Biochemist: The site on bacteriophage N4 adsorption protein B from Pirellulales mixes greasy methionines and aromatic rings with charged side chains. How does a binder cover the former while satisfying the latter?

The target is: MQFGMYLVDNGLLSTQAFYKALKLQMRSRPQLGTLAIETRRLTVKQMFTILQEQCDTPQQLFGEIAIRLGYLTNEDLNQLLEEQARHMASLPDVLVEHGFLSAEVVNEQYATYRHSSRQAEPELELTNA

The starting minibinder, 63 residues long, is: MSEKEEFEELEKIFGGRMSKNELLFFLKLIRLFRKFPKNDKDVDDFEEKADKEYEKFLKKEKQ

Predicted starting complex, target first:
């Protein structure tokens, strides 16, 4: 968050482009079912059963259905949610991947940003949880 | 820390070139991100709330 605000403040990124990049960053989170298969906490068949149940109960979340059907424990779900947050793309990566800024510009500005923030109060940065 | 106190802190860091409308929008996003816990059902709720704040920001920019 604060690096993106730094870029806007220095005229390198518009507020509109920064908000687009934030939405792309949020959408970079892997789906819970995909992580569950990759980490071998669900089989592909179990995932399709959960998705089928979700179509019948669209107000229930994937993880809630998985626990109800006995495919996951609450601990499994908590670990998967933590992994999902950890695999979210960083803002610098999104800015480069989607063509908002070059890798050279982002790397130079991130170094400058870190130097400036060392001389300021603690960052109001978002925590991944 | 209250929203007013956080806004004042953001103005100290970013207040030179960003408008107050931009800073308010970013503060609203920061506070929404803090309420974005490990709960799956909050992902869609977050995006809906964030888009509403963005629409408010755009309306004020057109004034």
């Amino acid at each position: 968050m604060q690096f993106g605000m730094y870029l806007v403040d220095n005229g390198l990124l518009s507020t509109q482009a920064f908000y687009k990049a934030l939405k792309l960053q949020m959408r970079s989170r892997p789906q819970l079912g995909t992580l569950a298969i990759e980490t071998r906490r669900l089989t592909v068949k179990q995932m399709f059963t959960i998705l089928q149940e979700q179509c019948d109960t669209p107000q229930q979340l994937f993880g809630e259905i998985a626990i109800r059907l006995g495919y996951l424990t609450n601990e499994d779900l908590n670990q998967l949610l933590e992994e999902q947050a950890r695999h979210m793309a960083s803002l610098p990566d999104v800015l480069v991947e989607h063509g908002f800024l070059s890798a050279e510009v982002v790397n130079e500005q991130y170094a400058t940003y870190r130097h400036s923030s060392r001389q300021a109060e603690p960052e109001l940065e978002l925590t991944n949880a | 820390m209250s929203e007013k106190e956080e806004f004042e802190e953001l103005e100290k860091i970013f207040g030179g070139r960003m408008s107050k409308n931009e800073l308010l929008f970013f503060l609203k996003l920061i506070r929404l991100f803090r309420k974005f816990p490990k709960n799956d059902k909050d992902v869609d709720d977050f995006e809906e709330k964030a888009d509403k704040e963005y629409e408010k920001f755009l309306k004020k920019e057109k004034q």

Structural biologist: We can compare each mutant of the binder with the running best, initially that starting design. All the structures and binding outcomes are computed, not measured.

Biochemist: The binder's Phe57, in helix 3, rests against target Thr15. Is F57Y a gain or a loss for binding?

Structural biologist: Seemingly neither; the prediction is a wash. Tyrosine keeps the Thr15 contact, and its hydroxyl appears to add little.

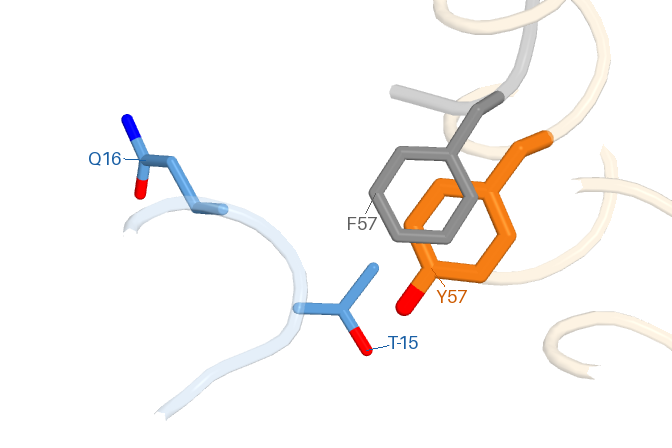
F57Y near target Thr15 and Gln16, with the old side chain gray, the new one orange and target residues blue. In every panel, a dashed line is a polar contact in that particular model; the text counts only contacts that most of the models share.

Biochemist: Glu22, in binder helix 2, hydrogen-bonds to target Thr15. Does E22K leave binding unchanged?

Structural biologist: Yes, essentially unchanged in the prediction. Lysine only grazes target Val8 and Thr15, so the lost hydrogen bond looks dispensable.

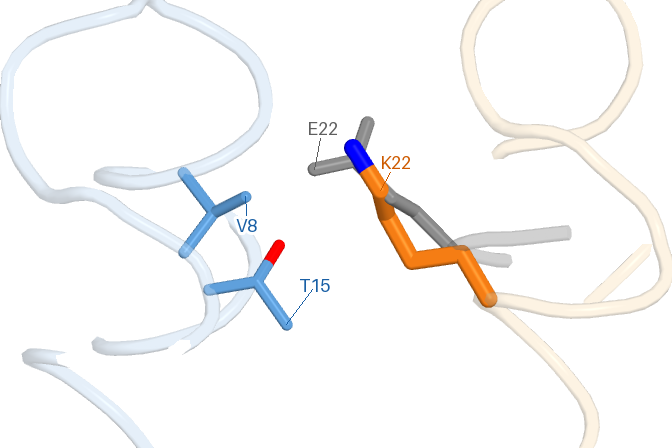
E22K beside target Val8 and Thr15.

Biochemist: Lys38, at the end of binder helix 2, just brushes target Leu81. Does the binder bind better with K38F?

Structural biologist: No, it is predicted to bind about the same. The phenylalanine lies against target Met26 and Arg29, and its backbone hydrogen-bonds to Arg29 and Gln84. However, binder Phe36 loses target Met26, so contacts may simply be traded.

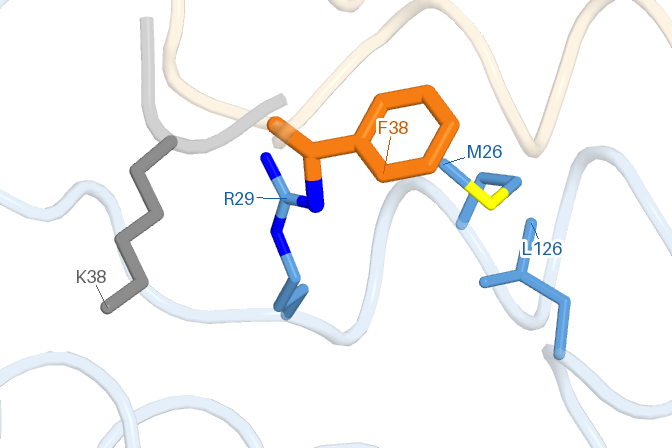
K38F with target Met26, Arg29 and Leu126, the old binder laid onto the new pose.

Biochemist: Phe26, in binder helix 2, nestles among target Met5, Val8, Thr15 and Phe18. Is F26K a gain or a loss?

Structural biologist: A predicted loss. Lysine hydrogen-bonds to target Thr15 but loses Met5, and the binder shifts. Placing a charge in such nonpolar surroundings probably costs more than that bond repays.

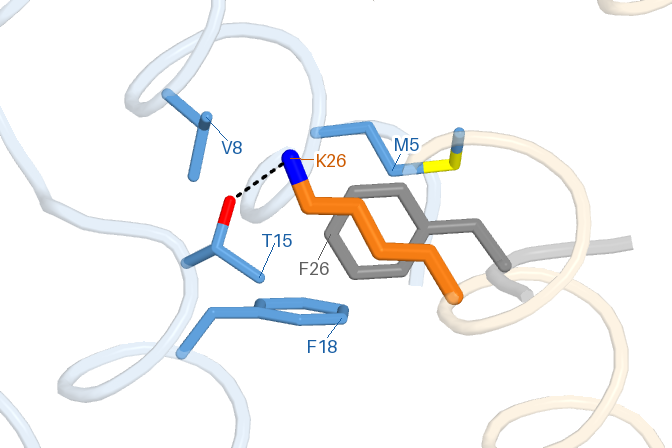
F26K among target Met5, Val8, Thr15 and Phe18.

Biochemist: Arg34, in binder helix 2, skims target Leu124 and Leu126. Does R34D leave binding unchanged?

Structural biologist: Yes, modelled binding holds about level. Aspartate makes no lasting target contact, which suggests the position is too peripheral for charge reversal to matter.

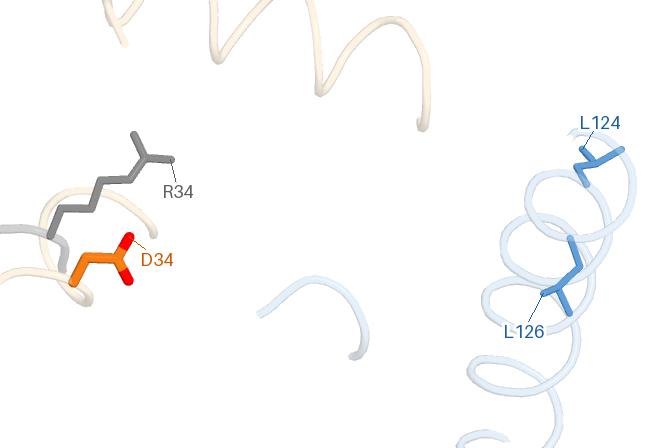
R34D with target Leu124 and Leu126.

Biochemist: Ile30, on the same binder helix, touches target Met1 and Leu126. Is binding better with I30R?

Structural biologist: No, about the same by prediction. Arginine gives up target Leu126 but keeps Met1, perhaps because its hydrocarbon stem can substitute for isoleucine.

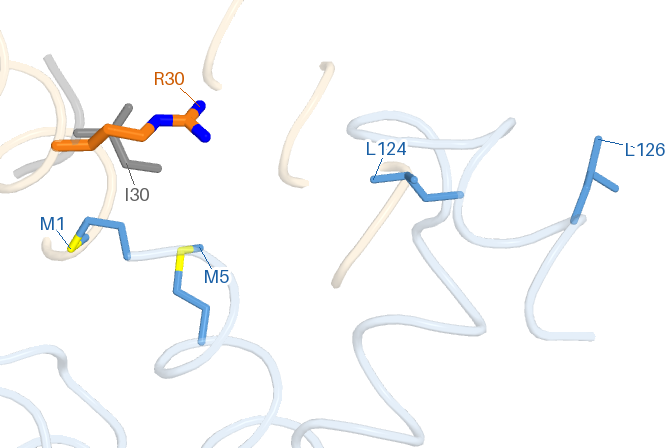
I30R with target Met1, Met5, Leu124 and Leu126.

Biochemist: In binder helix 3, Phe46 contacts target Met26, Asp51 hydrogen-bonds to target Tyr19 and forms a salt bridge with target Lys23, and Leu58 grazes target Gln16. Is F46I/D51W/L58N a gain or a loss?

Structural biologist: A large predicted loss. The binder cannot be placed reliably, so there are no new contacts to interpret. Removing the aspartate's polar interactions may contribute, but this mutant cannot separate the three mutations.

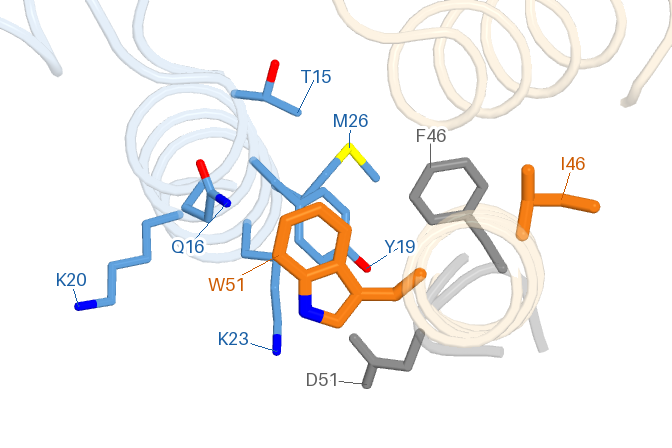
D51W and F46I laid onto the earlier design's pose, with target Thr15, Gln16, Tyr19, Lys20, Lys23 and Met26.

Biochemist: Back at binder Lys38, with its faint touch on target Leu81, does K38M leave binding unchanged?

Structural biologist: Yes, computed binding is much the same. The methionine hydrogen-bonds to target Arg29 through its backbone, but like phenylalanine it offers no evident advantage over lysine.

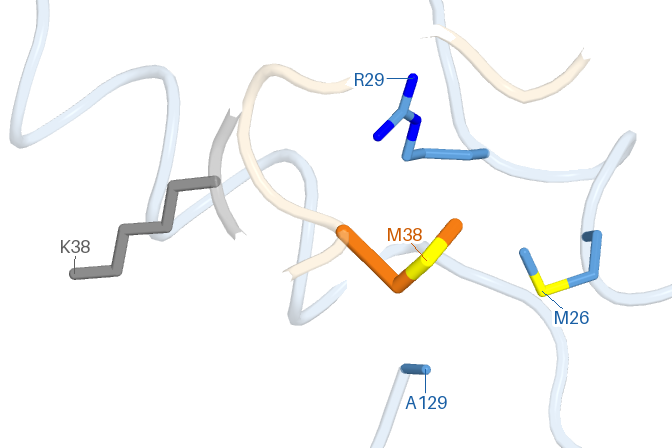
K38M with target Met26, Arg29 and Ala129, the old binder laid onto the new pose.

Biochemist: D51F alone replaces the binder's aspartate that pairs with target Tyr19 and Lys23. Does that bind better?

Structural biologist: No, the prediction is far worse. Phenylalanine scarcely reaches target Tyr19, and the hydrogen bonds and salt bridge disappear. A nonpolar ring apparently cannot replace what the carboxylate supplies.

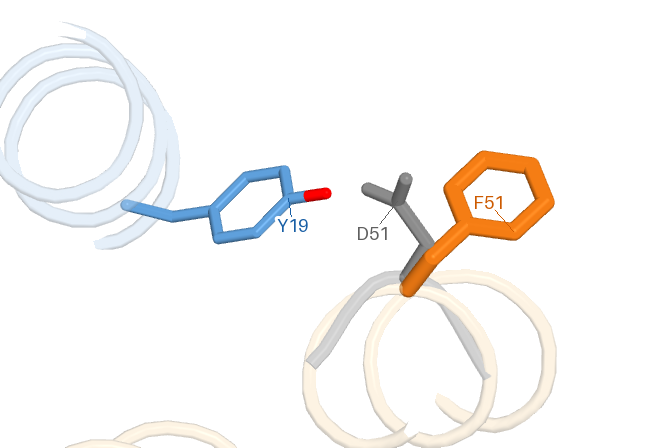
D51F with target Tyr19, the old binder laid onto the new pose.

Biochemist: In the binder, Ile13 of helix 1 brushes target Gln2 and Asp9, loop residue Phe14 covers target Met5, Tyr6 and Asp9, and Phe33 of helix 2 meets target Met1, Met26 and Leu126. Is I13E/F14Q/F33T a gain or a loss?

Structural biologist: Neither, as modelled. The glutamate hydrogen-bonds to the backbone of target Met1 but sits near the like-charged Glu121. The glutamine makes only glancing contacts, and the threonine retains target Met26. The binder repositions, and fresh contacts may offset the lost rings.

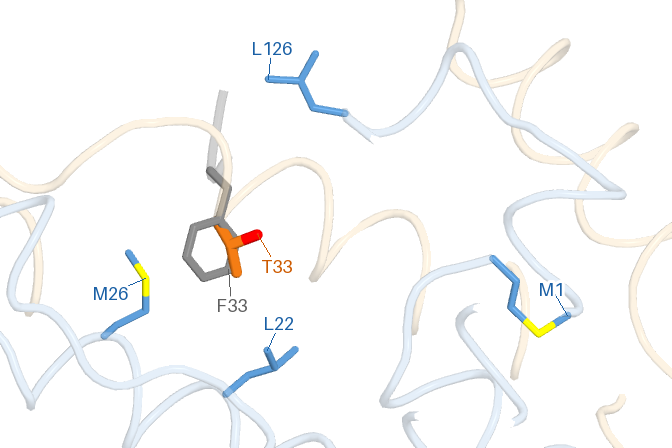
F33T with target Met1, Leu22, Met26 and Leu126.

Biochemist: D51H puts histidine at the binder position that engages target Tyr19 and Lys23. Is binding unchanged?

Structural biologist: No, predicted binding goes down. The backbone hydrogen bond to target Tyr19 survives, but the side-chain bond and the Lys23 salt bridge do not. Together with the other replacements here, this suggests a need for a small acidic residue, beyond mere polarity.

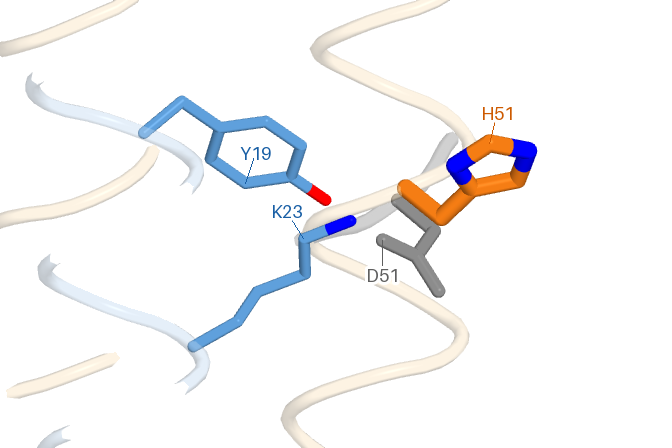
D51H beside target Tyr19 and Lys23.

Biochemist: F57L removes the binder ring that leans on target Thr15. Is binding better?

Structural biologist: No, it is expected to be about the same. Leucine hardly reaches that threonine, so close packing here seems optional.

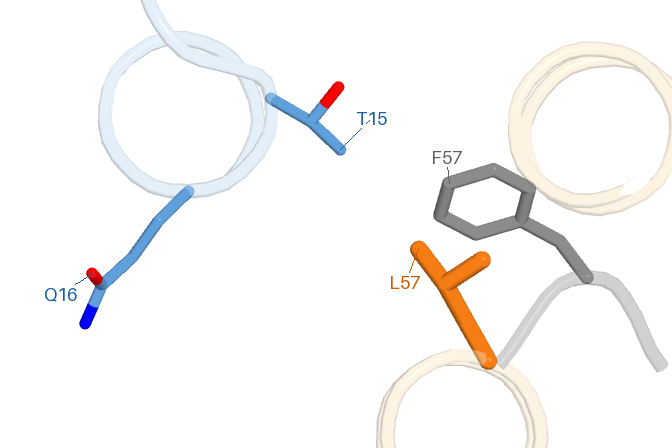
F57L near target Thr15 and Gln16.

Biochemist: In the binder, Leu10 of helix 1 touches target Met5 and Leu124, loop residue Met18 touches target Met5, Val8 and Asp9, and Ile30 touches target Met1 and Leu126. Is L10Y/M18Y/I30W a gain or a loss?

Structural biologist: A wash, by prediction. Binder Tyr10 keeps target Leu124, Tyr18 adds a hydrogen bond to the backbone of target Met5, and Trp30 meets target Met1 and Thr127. The pose moves and binder Phe14 leaves target Tyr6 and Asp9, possibly cancelling any benefit.

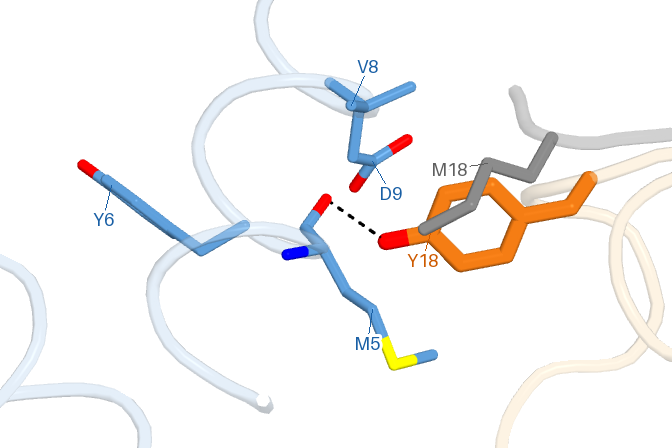
M18Y with target Met5, Tyr6, Val8 and Asp9.

Biochemist: Returning to binder Phe26, amid target Met5, Val8, Thr15 and Phe18, does F26L leave binding unchanged?

Structural biologist: No, predicted binding goes up, and this becomes the running best. Leucine keeps those partners while the binder resettles, bringing its Leu23 against target Met5, its Leu29 against target Leu22 and its Ile30 against target Phe18. A smaller side chain may let the helix seat better, provided it stays nonpolar, unlike lysine.

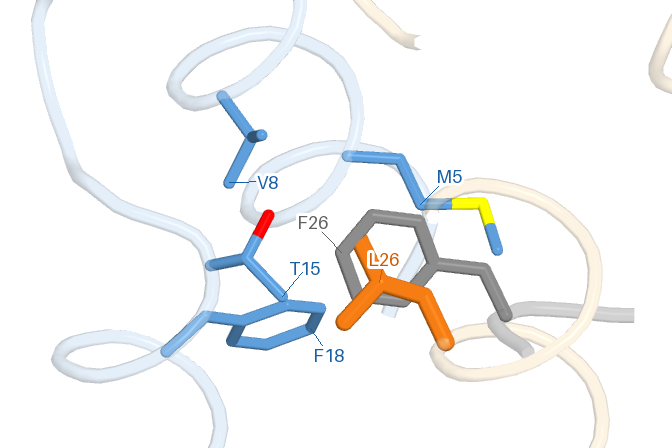
F26L among target Met5, Val8, Thr15 and Phe18.

Biochemist: In that binder, Glu9 of helix 1 has no steady partner, loop residue Lys41 skims target Arg29 and Leu61, and Val43 of helix 3 contacts target Met26 and Arg27. Is binding better with E9K/K41A/V43A added?

Structural biologist: Yes, better in the prediction, and all three are carried forward. Binder Lys9 just reaches target Glu121, the Ala41 backbone hydrogen-bonds to target Arg29, and Ala43 keeps the valine's partners. Adding positive charge near a glutamate and removing it near an arginine could both help, but no single mutation can take the credit.

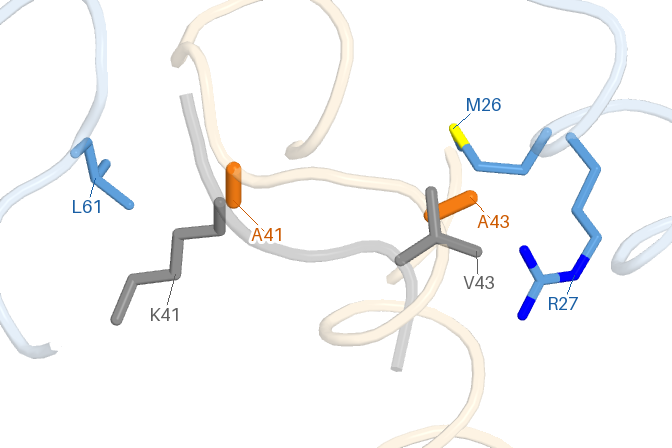
V43A and K41A with target Met26, Arg27 and Leu61.

Biochemist: Leu29, in binder helix 2, now lies against target Tyr19 and Leu22. Is L29A a gain or a loss?

Structural biologist: A loss, as computed, so leucine stays. Alanine retains target Tyr19 but loses Leu22, probably because a methyl group is too short to cover this hydrophobic patch.

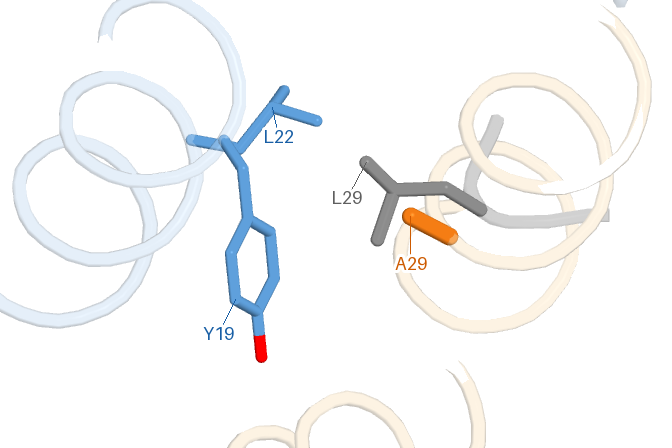
L29A beside target Tyr19 and Leu22.

Biochemist: Pro37, late in binder helix 2, lightly touches target Arg29, Leu81 and Ala85. Does P37M leave binding unchanged?

Structural biologist: No, modelled binding goes up, and P37M joins the running best. Methionine settles against target Met26, Arg29, Ala85 and Met88. Its long, flexible side chain likely fills space that proline cannot reach.

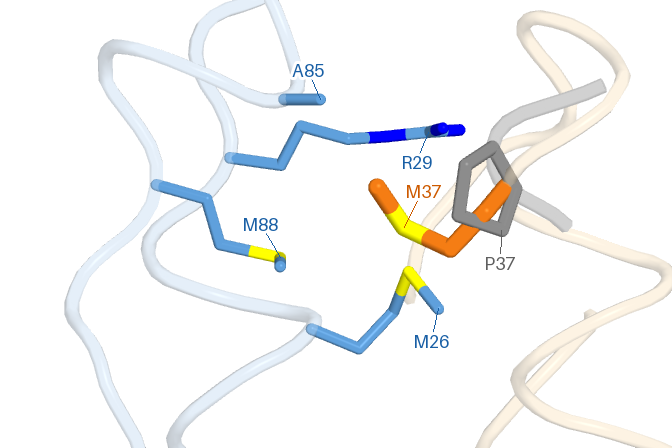
P37M with target Met26, Arg29, Ala85 and Met88.

Biochemist: In the binder, Lys9 grazes target Glu121, Leu23 of helix 2 rests on target Met5, and the Ala41 backbone bonds to target Arg29. Is binding better with K9P/L23E/A41E?

Structural biologist: No, it is predicted to be worse. The pose changes, binder Pro9 has no stable contact, and Glu23 nearly loses target Met5, although Glu41 keeps the backbone bond and adds target Leu61. Proline may disturb helix 1, and a carboxylate suits methionine poorly, but their effects cannot be separated.

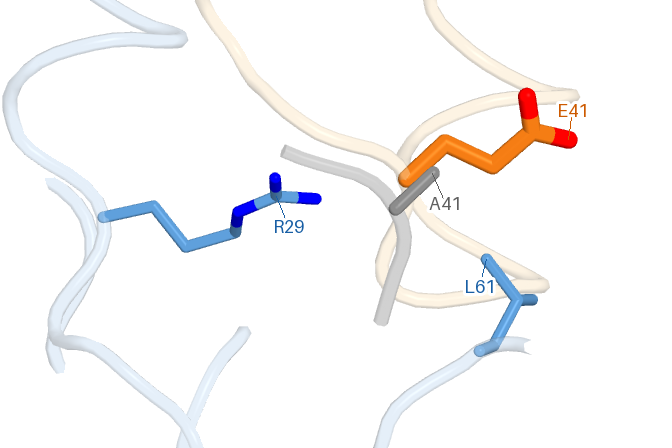
A41E with target Arg29 and Leu61.

Biochemist: Which design is best overall?

Structural biologist: The one carrying E9K/F26L/P37M/K41A/V43A, which has a confidently modelled interface and is predicted to bind far better than the start.

Its sequence is: MSEKEEFEKLEKIFGGRMSKNELLFLLKLIRLFRKFMKNDADADDFEEKADKEYEKFLKKEKQ

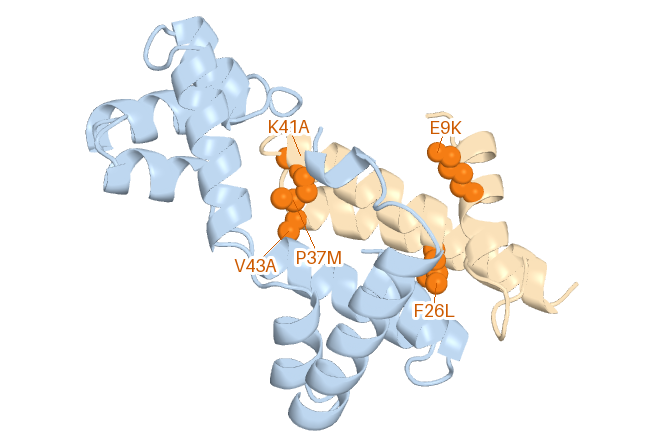
The final complex, with the target pale blue, the binder pale orange and side chains that differ from the start as orange spheres.

Biochemist: So what does this target want from a binder?

Structural biologist: The predictions favor a well-fitted nonpolar face on binder helix 2: leucine at 26 against target Met5, Val8 and Phe18, leucine at 29 across target Tyr19 and Leu22, and methionine at 37 reaching target Met26 and Met88. They also favor aspartate at binder position 51, paired with target Tyr19 and Lys23. Around these, the binder's loops offer backbone hydrogen bonds to target Asp9 and Arg29, and its Lys9, Ala41 and Ala43 are favored as a set.

Binder positions 22, 30, 34, 38 and 57 tolerate the replacements tried in the starting design, and extra contacts alone do not ensure a predicted gain. The models argue against lysine at 26, trimming 29 to alanine, exchanging the acid at 51 for a ring, and combining proline at 9 with glutamates at 23 and 41.